Changes to a minibinder against a 2Fe-2S ferredoxin-type protein

The target was a 2Fe-2S ferredoxin-type domain-containing protein from Gammaproteobacteria.

Target sequence: MPEIQFQGNSYSLDEKENLLDGLLRQHARAPYSCRAGVCHSCMLRVTAGCVPTEAQSSLTAEQIKKGYILTCQTRVSESLSLALPTRDEVPGVITDLTPVSSTEVTIKVSTRLPFEVSVGEHITLVSNEGFEASYPVADFNEDIQTLECTITRSAGGSPFSIWIHSEAAIGDRLMVIKNG

Starting binder: DLQEHYEKELIELIEEFEEAMKEFKEGDEEAKEDLRFRMRNLIWAIASYIREIRKLRKAKKLANQ

Structure prediction before any mutation:
């Protein structure tokens, strides 16, 4: 009987049981949405036990290094301890991109995990390719945890700003880092 | 096909999100925490399905060239 430690509680799962399903049937507050490995919102970090590498197939090398897994893609065979991703770095998804001028695009980024930020505070956004840049938060809707930034493209603009203005689209994933 | 399946799922997710938003605006404070959880989950799923549908449409276009 694998034992799963999460948020100070212990959950007993059947061997080879789906990790997300086992947590949810026992009323754990595990994050999830699609249950099909599409959205990545079920991602948790393994803090003890053997990382099930089959649960990492769609994750970046950095996420694999940090011990992240998709719980909805995990069949447990051994006991694990799990934690939410660290609060200084949370996953986000682009939910809107609106050009406001030839040099400015306003984006909305939703975080699934708790993330507290004030309007005017600077955050760092990191694309899947590792491009990063920092912007002030223009708006934040706490109820749906959605922040808004205006991304300006300059002539010598960062690869992140170029990506936003050219290739980024709704559903693209990035990391959100709170910084001063 | 897979694209058509995802498009159907997307419509259902959008309908669920709209219902959750209605309940959130009308609901008592006690219900709002669960509704926030549901809305945040649905936003992620919707955005993710939009991305997957876009990828499938692009792949079909390339296959037809």
């Amino acid at each position: 009987m694998p034992e799963i430690q999460f948020q100070g509680n212990s959950y007993s799962l059947d061997e080879k049981e789906n990790l997300l399903d086992g947590l949810l049937r026992q009323h754990a507050r595990a994050p999830y949405s699609c249950r099909a490995g599409v959205c990545h919102s079920c991602m948790l970090r393994v803090t003890a036990g053997c990382v099930p590498t089959e649960a990492q197939s769609s994750l970046t090398a950095e996420q694999i290094k940090k011990g992240y897994i998709l719980t909805c893609q995990t069949r447990v065979s051994e006991s694990l301890s799990l934690a939410l991703p660290t609060r200084d770095e949370v996953p986000g998804v682009i939910t809107d991109l609106t050009p406001v001028s030839s040099t400015e695009v306003t984006i909305k980024v939703s975080t699934r995990l708790p993330f507290e930020v004030s309007v005017g505070e600077h955050i760092t956004l990191v694309s899947n390719e590792g491009f990063e840049a920092s912007y002030p938060v223009a708006d934040f809707n706490e109820d749906i945890q959605t922040l808004e930034c205006t991304i300006t493209r300059s002539a010598g603009g960062s690869p992140f700003s170029i990506w936003i203005h050219s290739e980024a689209a709704i559903g693209d994933r990035l990391m959100v880092i709170k910084n001063g | 096909d897979l694209q058509e399946h995802y498009e159907k799922e997307l419509i259902e997710l959008i309908e669920e999100f709209e219902e959750a938003m209605k309940e959130f605006k009308e609901g008592d404070e006690e219900a709002k925490e669960d509704l926030r959880f549901r809305m945040r989950n649905l936003i992620w799923a919707i955005a993710s399905y939009i991305r997957e549908i876009r990828k499938l449409r692009k792949a079909k276009k390339l296959a037809n060239q």

All structures and binding effects here are model predictions, so experiments might show something different.

1. In the R36→H variant, predicted recognition of the target was far poorer than in the parent (the best design so far, here the starting binder). R36, on the binder's second helix, had rested against target D143 and formed a salt bridge with it. Histidine is shorter and mostly uncharged, so it probably could not maintain that pairing. The variant had no reliable bound position, and R36 stayed.

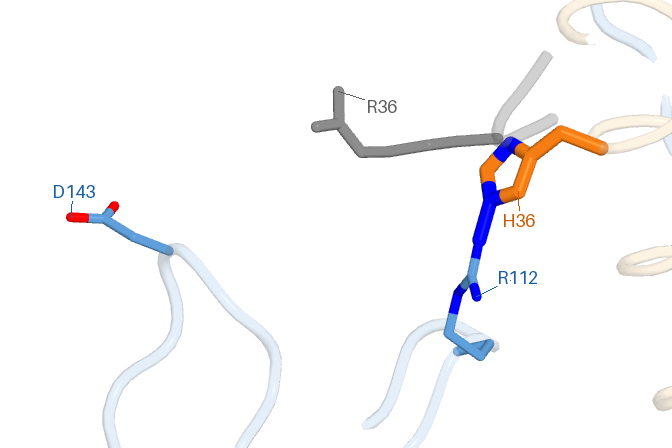
R36→H beside target R112 and D143, with the old side chain in gray, the new one in orange and target residues in blue. These views use one predicted model apiece and draw its polar contacts as dashes; the text follows the consensus of the predictions, so the two can differ.

2. Swapping in R51→Q left the binder a much weaker predicted binder of the target. Farther along helix 2, R51 had lain against target G171 and paired with D172, though it also sat near the like charge of R173. Glutamine removed both the attraction and the repulsion, and the complex could no longer be modelled with confidence. The salt bridge was probably worth more than the repulsion cost, and the change was dropped.

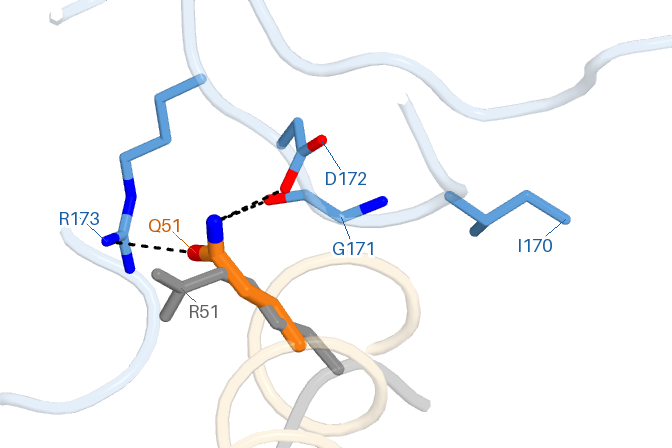
R51→Q with target I170, G171, D172 and R173.

3. With R54→I, predicted target binding was greatly diminished. One helical turn beyond R51, binder R54 had touched target A169, hydrogen-bonded to the I170 backbone and made another salt bridge to D172. Isoleucine's short hydrocarbon side chain can make neither polar interaction, which may be why no convincing complex emerged. The parent was unchanged.

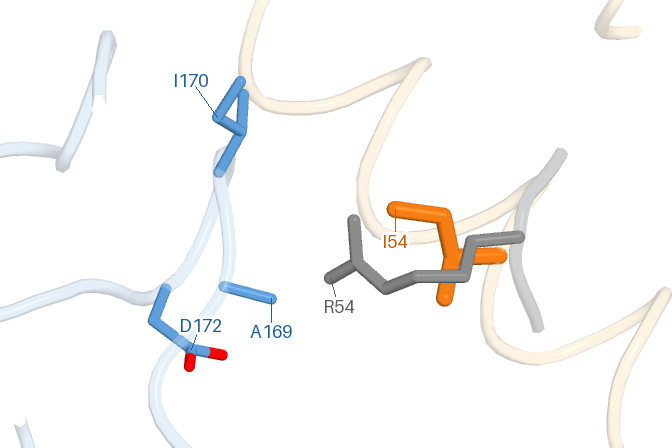
R54→I near target A169, I170 and D172.

4. The predicted outcome of R51→F for engagement of the target was a loss, though a smaller one than with glutamine. The ring still lay against target G171, but the salt bridge to D172 was gone, as was the repulsion from R173. A flat aromatic face may have preserved some of arginine's packing without making up for its charge. R51 was retained.

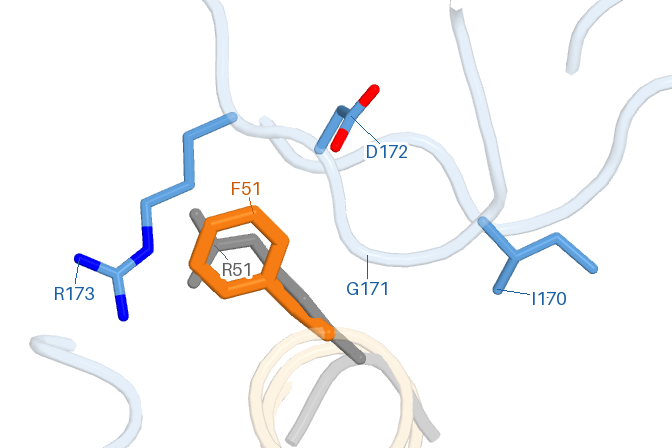
R51→F against target I170, G171, D172 and R173.

5. When M39→L, R40→A and L42→N were made together in helix 2, predicted binding went up. Binder M39 had leaned on target I144, whereas leucine only grazed D143. R40 had hydrogen-bonded to the backbone of target E142 and D143 and touched I144 and Q145; alanine kept only the Q145 contact. Position 42 went from brushing target S33 to having no consistent partner.

Elsewhere, binder Y6 gained contact with target V38 and binder A45 with target C39. Binder F37 moved from target R112 to L113, and binder N41 lost its packing against S33 and R112. Since the changed residues mostly gave up contacts, the benefit may have come from the binder settling differently, but no single change could be credited. All three went into the new parent.

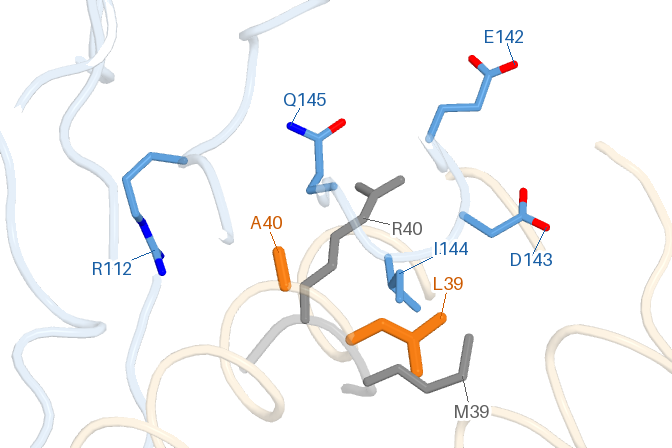
R40→A and M39→L beside target R112, E142, D143, I144 and Q145.

6. Per the model, M21→E, A40→R and R51→K together appeared to compromise binding. M21, on binder helix 1, had only skimmed target I144, and glutamate found no lasting contact. The restored R40 regained its hydrogen bonds to the target E142 and D143 backbone, touched I144 and added a hydrogen bond to Q145. K51 kept both the G171 contact and the D172 salt bridge.

Binder I43 also picked up target T95, but the contacts that binder Y6, F37 and A45 had gained in step 5 disappeared. Extra hydrogen bonds thus did not guarantee a better design, perhaps because the fit suffered elsewhere. The loss could not be pinned on one change, and none was kept.

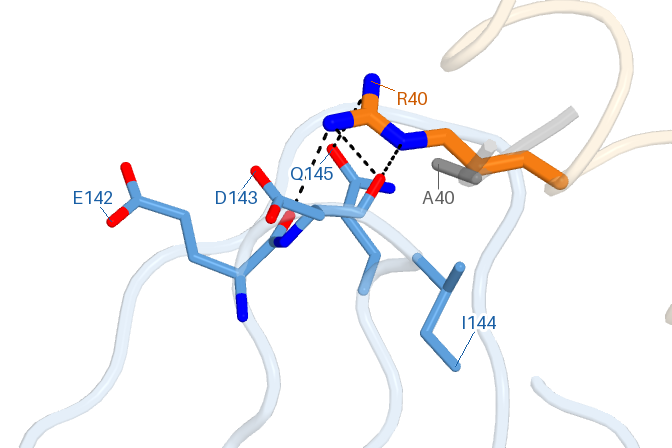
A40→R with target E142, D143, I144 and Q145.

7. In the N41→I variant, predicted recognition of the target was far poorer. In the parent, binder N41 sat against target S41, made a backbone hydrogen bond with it, and also hydrogen-bonded to target R112. Isoleucine has no polar side-chain group and branches close to the backbone, so it probably suited this polar spot in neither chemistry nor shape. The model could not place the variant reliably, and N41 stayed.

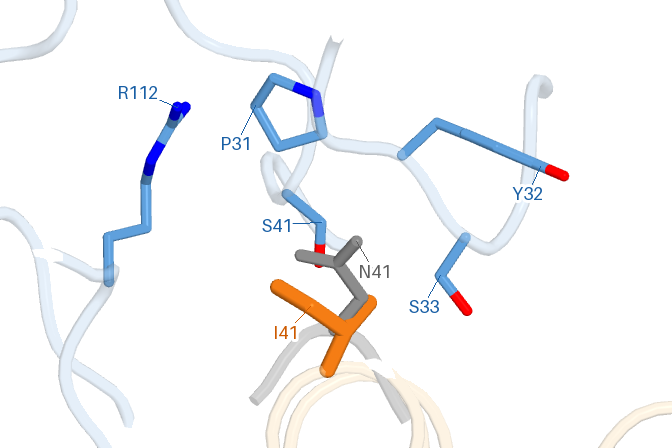
N41→I among target P31, Y32, S33, S41 and R112.

8. Swapping in W44→F left the binder a stronger predicted binder of the target. W44, in the middle of helix 2, had hydrogen-bonded to the target C39 backbone and nestled among target H40, S41, M43, P91, G92, V93, S110 and R112. Phenylalanine gave up the hydrogen bond and the contacts with target S41 and M43 but kept the rest. Binder I43 gained target I144, while binder A47 lost T95. The hydrogen bond seemed dispensable as long as a ring filled the site, although the contacts did not clearly explain the improvement. F44 was carried forward.

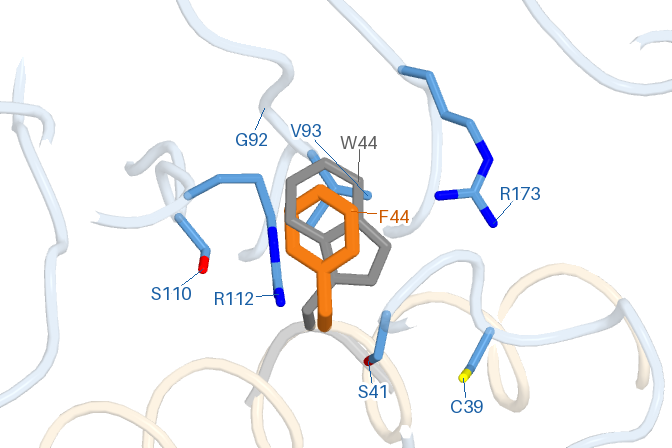
W44→F with target C39, S41, G92, V93, S110, R112 and R173.

9. With I43→R, S48→I and R54→K combined, predicted target binding was sharply diminished, and no dependable complex was found. Binder I43 had made a hydrophobic contact with target I144. S48 had sat against target C39, hydrogen-bonding to its backbone and to R173, and R54 had bonded to the target I170 backbone. The changes put a charge on a hydrophobic contact, replaced a small hydroxyl with a bulky nonpolar group, and shortened the reach of position 54. Any of these could have done the damage, and all were discarded.

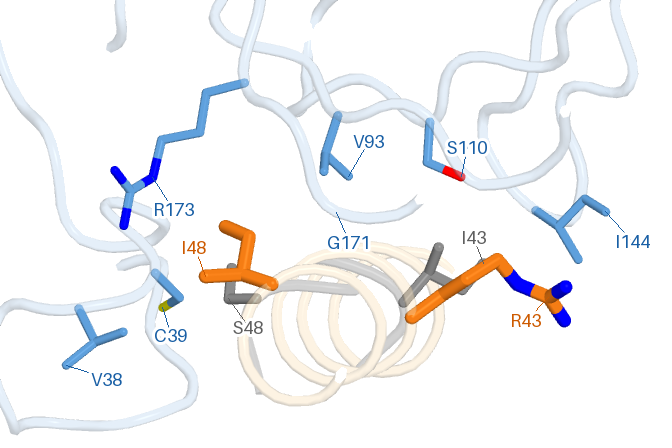
S48→I and I43→R near target V38, C39, V93, I144 and R173.

10. The predicted outcome of R36→W for engagement of the target was a large loss. In this parent, binder R36 hydrogen-bonded to the backbone of target E142, and the tryptophan variant had no trustworthy bound arrangement. Together with the histidine result, this suggested that the acidic E142–D143 loop favored a long, flexible, positive side chain over a ring. R36 again stayed.

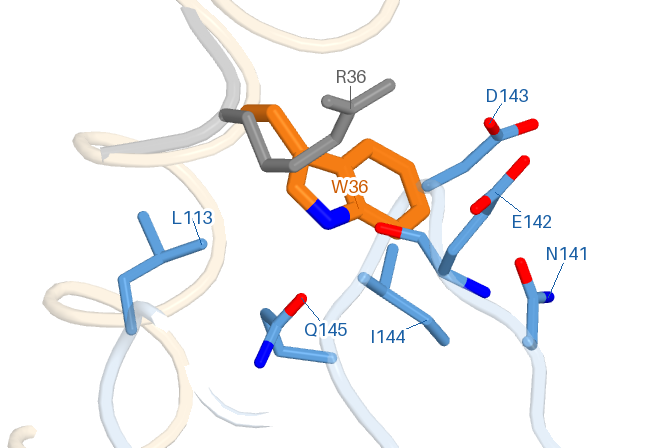
R36→W, overlaid on the parent's bound position, near target L113, E142, D143 and I144.

11. When F24→N, Y49→L and R54→Y were made together, predicted binding went down steeply. Binder F24, on helix 1, had rested on target D143, Y49 had covered target C34 and V38, and R54 had held the I170 backbone. With two aromatic contacts and the arginine replaced at once, the binder had no well-defined position on the target. The individual effects could not be separated, though the result fit the earlier sensitivity of position 54. The parent stood.

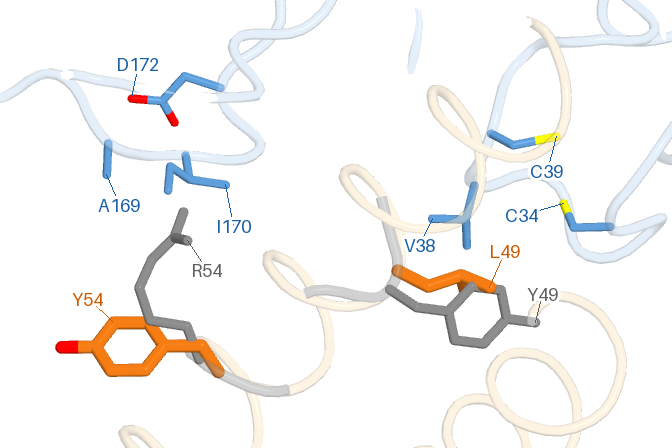
Y49→L and R54→Y with target C34, V38, C39, A169, I170 and D172.

12. Per the model, L13→F appeared to boost binding. Leucine, on binder helix 1, had hardly reached target S33, whereas phenylalanine settled against C34. Binder F44 also gained a contact with target T111. The larger side chain probably bridged a gap to the target's cysteine-bearing loop, letting helix 1 add support beside binder Y49. This variant became the parent.

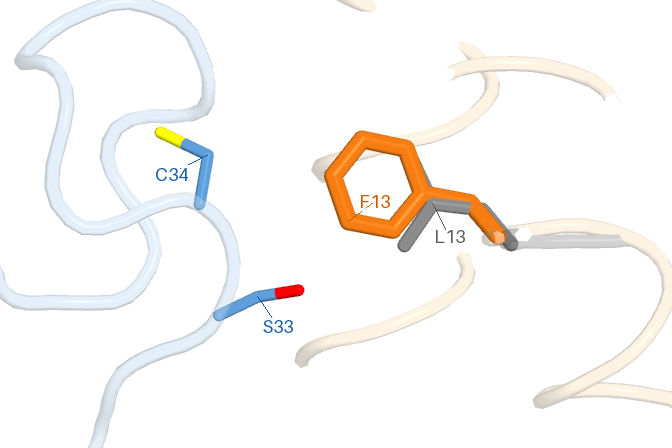
L13→F beside target S33 and C34.

13. In the F44→V variant, predicted recognition of the target was much poorer. Valine kept target V93 and R112 and touched S33 and C39, but lost the ring's contacts with H40, G92, S110 and T111. The rest of the interface shifted too. Binder A40, N41 and I43 gained contacts with target I144, S33 and T95 respectively, while binder F17 lost I144, F24 lost D143, and D34 lost its salt bridge to target R29. Valine was probably too small to fill the site and hold the helices in place, so F44 remained.

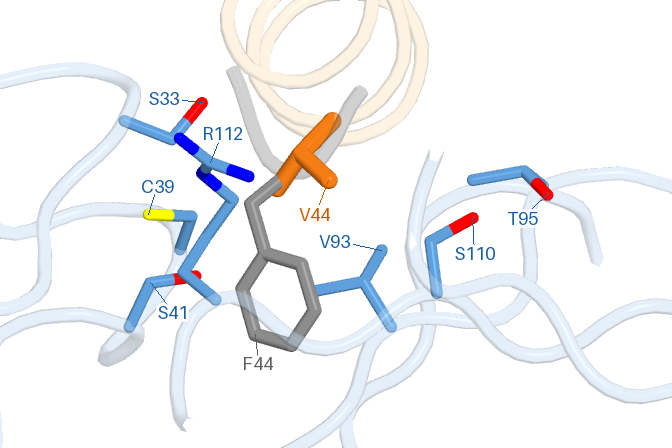
F44→V among target S33, C39, S41, V93, S110 and R112.

14. Swapping in F44→W left the binder about an equally good predicted binder of the target. Tryptophan covered much the same surface, trading target T111 for P91 and adding hydrogen bonds to S110, including its backbone. The advantage of phenylalanine in step 8 did not recur now that F13 was present, so the choice between these rings seemed to depend on context. With no clear gain, the parent kept F44.

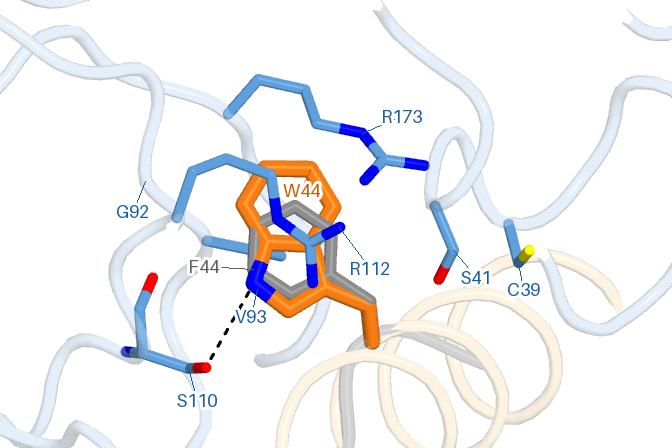
F44→W with target C39, S41, G92, V93, S110, R112 and R173.

15. With F44→Y, predicted target binding was diminished. Tyrosine kept target H40, G92, V93 and R112 and hydrogen-bonded to the G92 backbone, but lost S110 and T111. Binder F37 moved from target L84 to A30 and P31, F13 gained S33, and S48 lost V38. Accommodating the hydroxyl may have nudged the ring out of its best position, at a cost the new bond did not repay. The change was not kept.

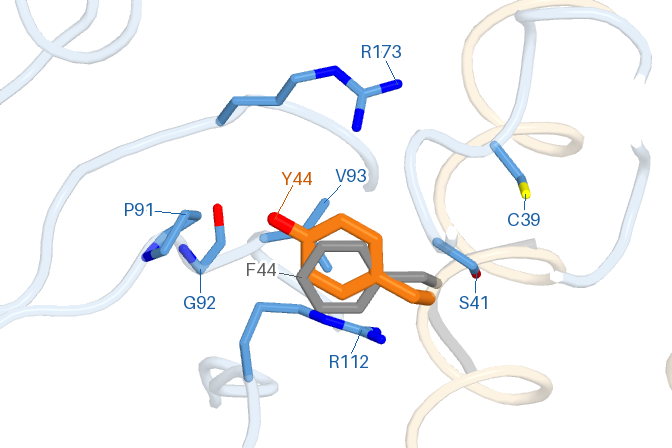
F44→Y near target C39, S41, P91, G92, V93 and R112.

16. The predicted outcome of F44→D for engagement of the target was a severe loss, with no credible bound structure. Aspartate could not supply the broad surface that phenylalanine had laid against target H40, G92, V93 and S110 through R112. Burying its charge would probably also be costly, even with target R112 nearby. F44 stayed.

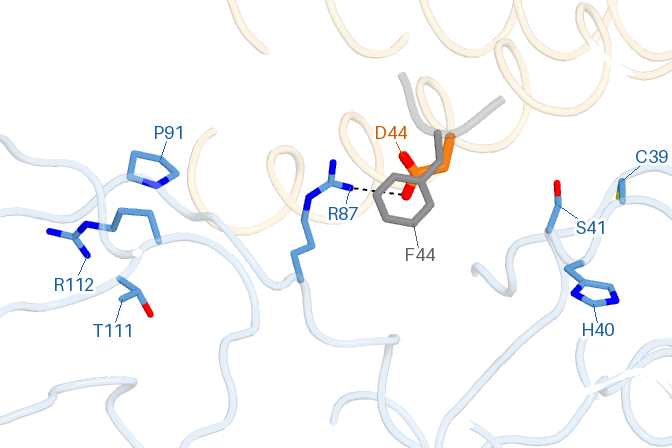
F44→D with target C39, H40, S41, R87, P91, T111 and R112.

The best design was the one from step 12, carrying L13→F, M39→L, R40→A, L42→N and W44→F. It was predicted to bind far better than the starting binder, with a confidently modelled interface.

Final binder: DLQEHYEKELIEFIEEFEEAMKEFKEGDEEAKEDLRFRLANNIFAIASYIREIRKLRKAKKLANQ

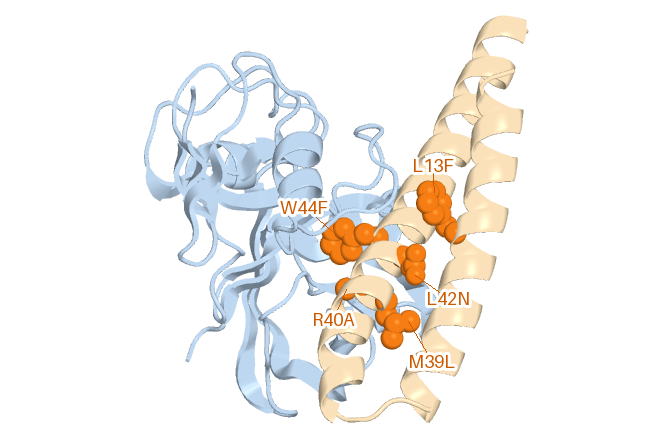
The whole final complex, with the target in pale blue, the binder in pale orange and side chains that differ from the start as orange spheres.

For this target, the predictions favored a large aromatic side chain at binder position 44, seated against target H40, G92, V93 and S110 through R112. Phenylalanine and tryptophan both served, tyrosine less well, and valine and aspartate very poorly. Around that anchor they favored polar N41 near target S41 and R112, and phenylalanine at binder position 13 to reach target C34. On the flanks they favored arginines: R36 at the E142–D143 loop, R51 at D172 and R54 at the I170 backbone.

Binder F24, I43, S48 and Y49 also lined the interface, but were changed only in groups, so the case for keeping each was less direct. The same caution applied to the benefit of L39, A40 and N42. The predictions argued against neutral replacements for the three arginines, a hydrophobic residue at 41, a small or acidic one at 44, and adding hydrogen bonds at the expense of packing.